User: The target is a dehydrogenase from Alcaligenaceae, possibly just one domain of it: METQETFTAGKRFDPATYTAARRNEIDAPALLSVLESSRKLACGVASILTLVKNHGISEDGTTAGTMIDHVQIDELLGFCIESMTLLNSRIESLADLMSIRHGAD

The starting design is a 67-residue minibinder: SNPELRALSNKLLAFFLNFFLGEDVDASYVASLSDEELEEIAERIEREAGRPRLARVFRLLARLARA

Where does it sit?

Model: On a mostly helical site. Binder helix 1 lies along the target from S37 to H55 and reaches F79, while helix 4 mainly faces the stretch from I68 to E82. All structures and binding outcomes here are computed predictions, not laboratory measurements.

User: The first trial swaps S to M at position 9 and F to E at position 20. S9 has no stable contact, and F20 rests on target F79. Is this variant a stronger binder?

Model: No, it's predicted to bind about as well, so the start remains the working design. M9 meets target L51, while E20 only grazes F79 and S83. A gain may offset a loss, or both swaps may matter little.

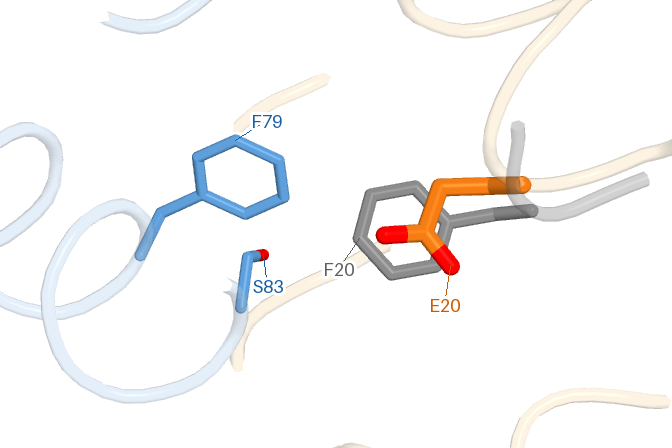
F to E at position 20, with the old side chain gray, the new one orange, and target F79 and S83 blue. These views use one predicted model apiece and draw its polar contacts as dashes; the text follows the consensus of the predictions, so the two can differ.

User: Binder V57 also touches target F79. What's the verdict on V to F at position 57?

Model: Unfavorable: weaker predicted binding. The variant can't be placed reliably, so its contacts are unknown. The ring may be too bulky here.

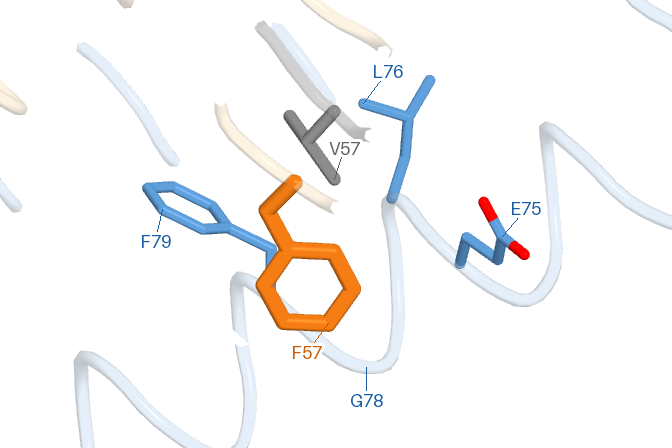
V to F at position 57, with target E75, L76, G78 and F79.

User: Binder L61 just brushes target L51. How does L to I at position 61 rank against the working design?

Model: Above it in predicted binding, so the swap is kept. I61 has no lasting target contact, so the contacts don't explain the gain.

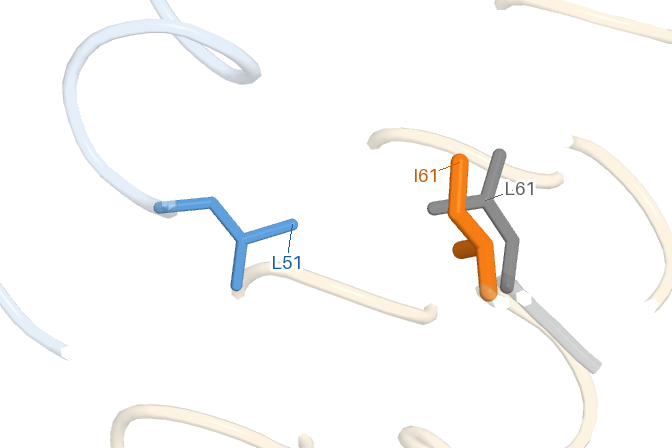
L to I at position 61, with target L51.

User: Neither R6 nor A49 of the binder keeps a target contact. Does R to S at position 6, with A to T at position 49, make a stronger binder?

Model: No, modelled binding is about the same, and neither is kept. Both new residues also stay off the target, which probably explains it.

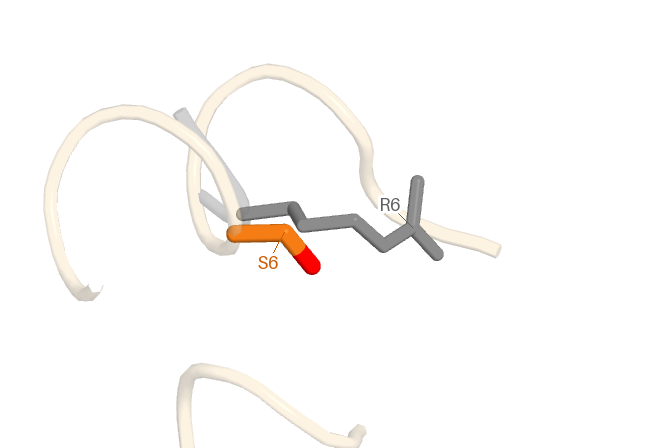
R to S at position 6, with no target residue near enough to draw.

User: Binder L54 lies against target F79. What's the verdict on L to E at position 54?

Model: Unfavorable: binding is predicted to weaken. E54 still touches F79, but the salt bridges from binder R51 to target E82 and binder R53 to target E75 disappear. A carboxylate probably suits this spot poorly, against an aromatic ring with acidic neighbors.

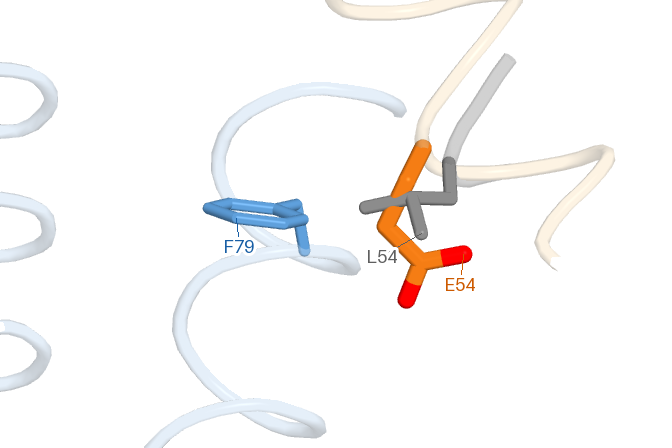
L to E at position 54, with target F79.

User: Binder F20 touches target F79, while R53 lies over G78 and F79 and forms salt bridges with E75 and E82. Where does F to Y at position 20, with R to K at position 53, rank?

Model: Below the working design, by prediction. Y20 touches target F79 and L86 and hydrogen-bonds to S83, but K53 holds no stable contact. Losing arginine's broad charged group may be the cost, though the trial doesn't separate the swaps.

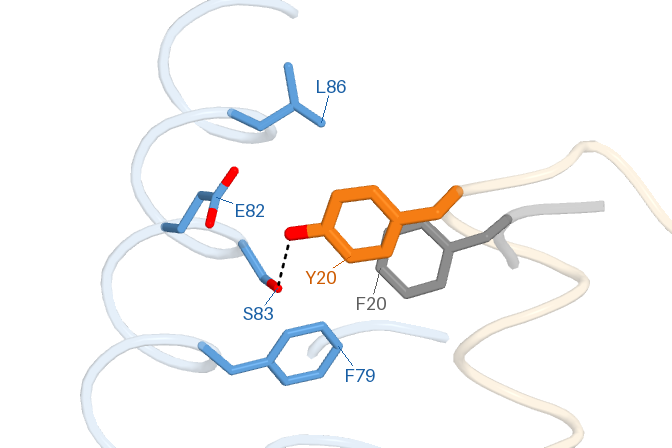
F to Y at position 20, with target F79, E82, S83 and L86.

User: Binder F16 leans on target F79, and R53 bridges those glutamates. Is binding stronger with F to M at position 16 and R to P at position 53?

Model: No, it's predicted to be weaker. M16 still reaches F79, while P53 disengages. Proline can't form salt bridges, a plausible cause, but either swap could contribute.

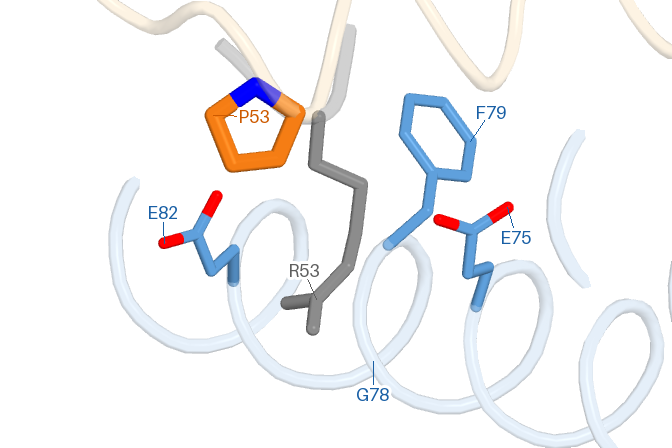
R to P at position 53, with target E75, G78, F79 and E82.

User: Binder L5 touches target H55, and L54 touches F79. What's the verdict on L to Q at position 5 plus L to E at position 54?

Model: Unfavorable: weaker computed binding. Q5 only skims target L51, and E54 stays on F79, near the like charge of target E82. Since E54 is unfavorable alone, Q5's share is unclear.

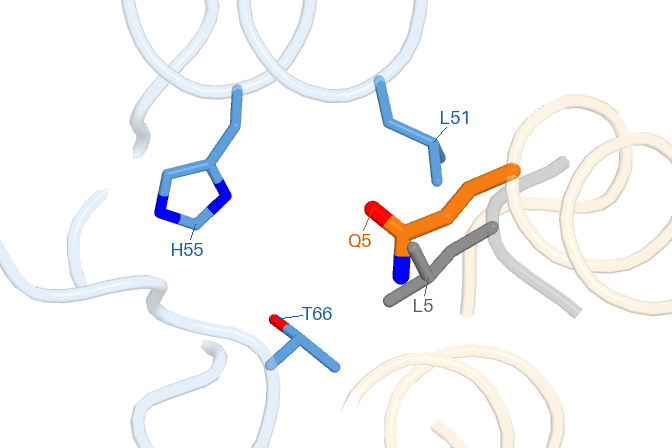
L to Q at position 5, with target L51, H55 and T66.

User: Binder E4 grazes target N54 and H55. How does E to Y at position 4 rank?

Model: Below the working design in predicted binding. Y4 makes only glancing contact with target T50 and N54, which offers no clear explanation.

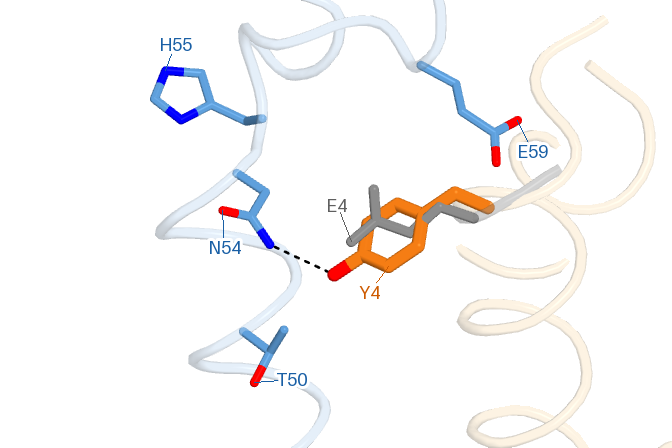
E to Y at position 4, with target T50, N54, H55 and E59.

User: Binder F15 nestles among target K40, L41, G44 and F79. Does F to L at position 15 strengthen binding?

Model: No, the variant is expected to bind more weakly. L15 trades those contacts for target C43. Leucine seems too small to span both target helices as the ring does.

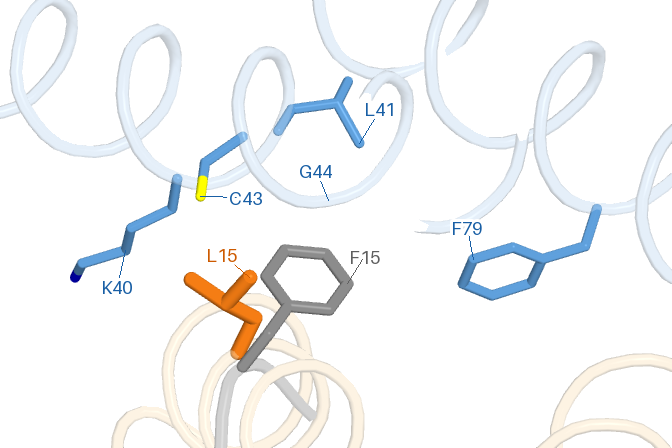
F to L at position 15, with target K40, L41, C43, G44 and F79.

User: Binder L12 sits on target G44, S47 and I48, and loop residue R51 pairs with target E82. What's the verdict on L to I at position 12 with R to D at position 51?

Model: Favorable: stronger predicted binding, and both join the working design. I12 touches target S47, I48 and L51, and binder F19 gains target L86 and R90. However, D51 puts a negative charge near E82, and binder R53 loses its bridge to E75. Better packing may outweigh those costs, but neither swap can be credited alone.

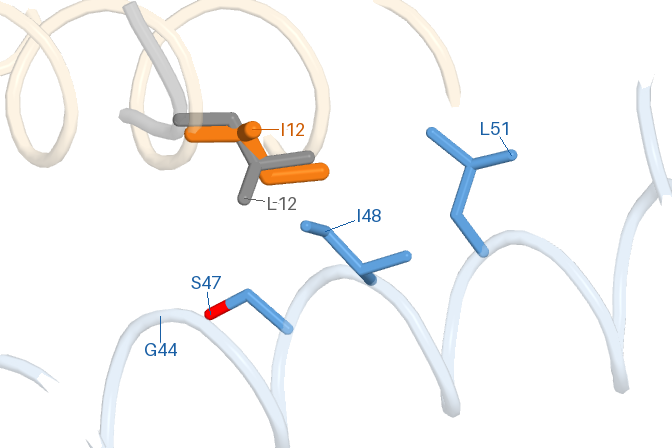
L to I at position 12, with target G44, S47, I48 and L51.

User: Binder E4 still skims target N54 and H55, and F16 touches F79. Where does E to K at position 4, with F to Y at position 16, rank?

Model: Below the working design, as modelled. K4 has no persistent contact, and Y16 stays on F79. A hydroxyl may be costly in nonpolar surroundings, or lysine may suit the start of the helix poorly.

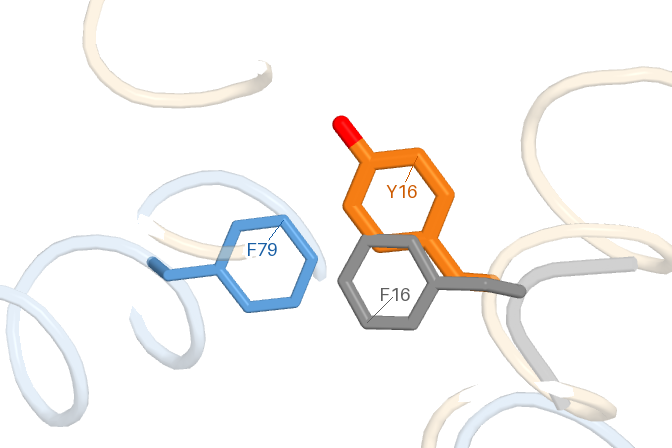
F to Y at position 16, with target F79.

User: Binder L54 rests on target F79. Is the variant with L to P at position 54 a stronger binder?

Model: Yes, it's predicted to be far stronger, and it becomes the working design. P54 keeps the F79 contact, and binder R53 regains its salt bridge to target E75. Unlike glutamate, proline is uncharged, and here in the first turn of helix 4 its rigid ring may help position R53.

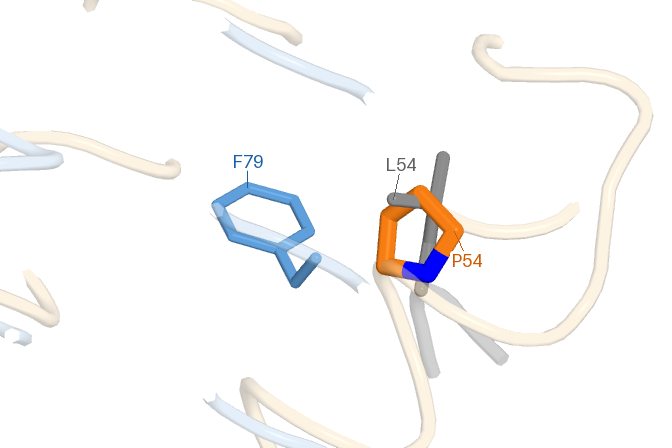
L to P at position 54, with target F79.

User: What's the verdict on F to M at position 16 alone, replacing a ring that touches target F79?

Model: Unfavorable: weaker modelled binding. M16 still meets F79, but binder F19 loses target L86. Methionine and tyrosine both appear in lower-ranked variants, suggesting that a plain nonpolar ring fits best, though only methionine is tried alone.

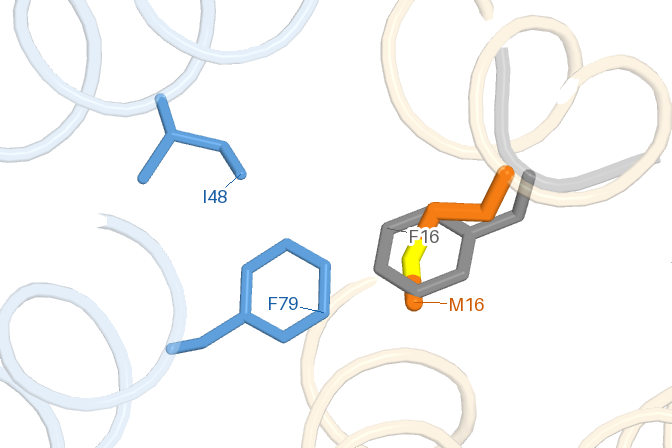
F to M at position 16, with target I48 and F79.

User: Binder L60 contacts target Q72 and L76. How does L to V at position 60 rank?

Model: Level with the working design in predicted binding, so L60 stays. The shorter V60 reaches only Q72, to which binder R63 gains a hydrogen bond, perhaps compensating.

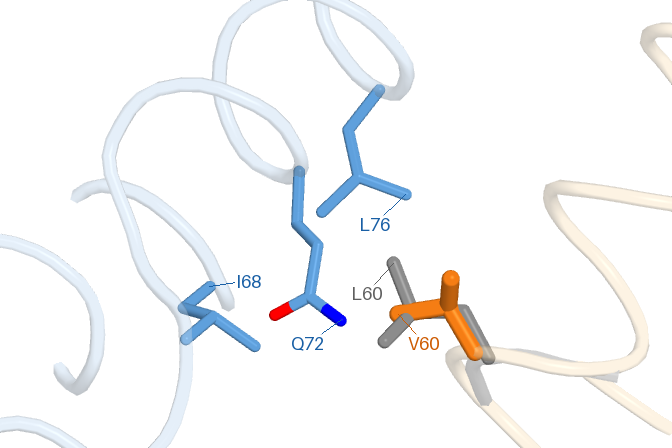
L to V at position 60, with target I68, Q72 and L76.

User: Binder N18 lightly brushes target K40. Does N to S at position 18 give a stronger binder?

Model: No, it's expected to bind about as well, so N18 stays. S18 hydrogen-bonds to K40, and binder D24 forms a salt bridge with that lysine. Such contacts may add little because water competes for them.

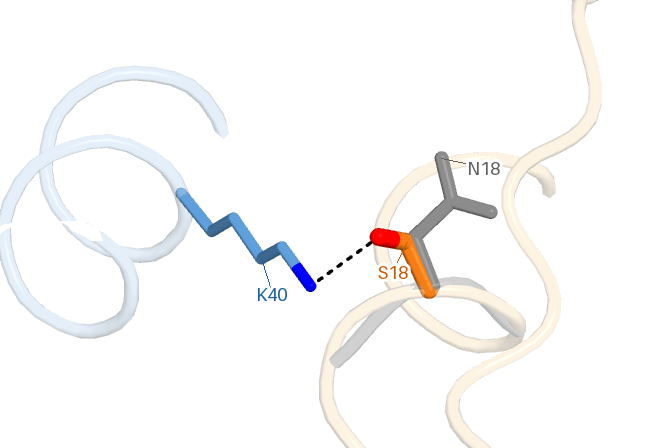
N to S at position 18, with target K40.

User: Binder F19 lies against target K40, L41, L86 and R90. What's the verdict on F to W at position 19?

Model: Indifferent: no real change in predicted binding, so F19 stays. W19 touches target S37 and L41, while binder R53 loses its bridge to target E75. The larger ring seems to rearrange contacts without a net benefit.

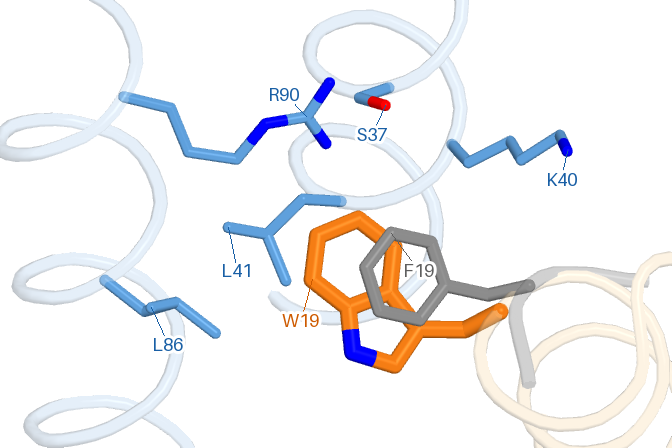
F to W at position 19, with target S37, K40, L41, L86 and R90.

User: Which design is best overall?

Model: The working design, with L to I at positions 12 and 61, R to D at position 51 and L to P at position 54. It ranks far above the start in predicted binding, and its interface is modelled with confidence.

Its sequence is: SNPELRALSNKILAFFLNFFLGEDVDASYVASLSDEELEEIAERIEREAGDPRPARVFRLIARLARA

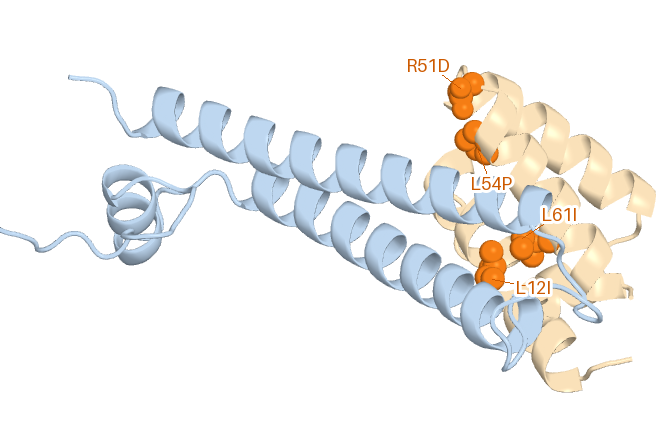
The final complex, with the target pale blue, the binder pale orange, and side chains that differ from the start as orange spheres.

User: What does this target want from a binder?

Model: The predictions favor nonpolar side chains around target F79: phenylalanine at binder positions 15 and 16, proline at 54 and a compact valine at 57. Beside them, they favor arginine at 53, bridging target E75 and E82, with binder R56 also pairing with E75.

Aliphatic binder residues L5, L8, I12 and L64 cover the patch around target L51. Isoleucine is favored at 61 for unclear reasons, while I12 and D51 are supported only as a pair. Position 19 accepts phenylalanine or tryptophan, and 60 accepts leucine or valine.

The predictions argue against glutamate at 54, a bulky ring at 57, leucine at 15, methionine at 16 and tyrosine at 4. Replacing R53 also looks unfavorable, though that evidence comes only from paired swaps.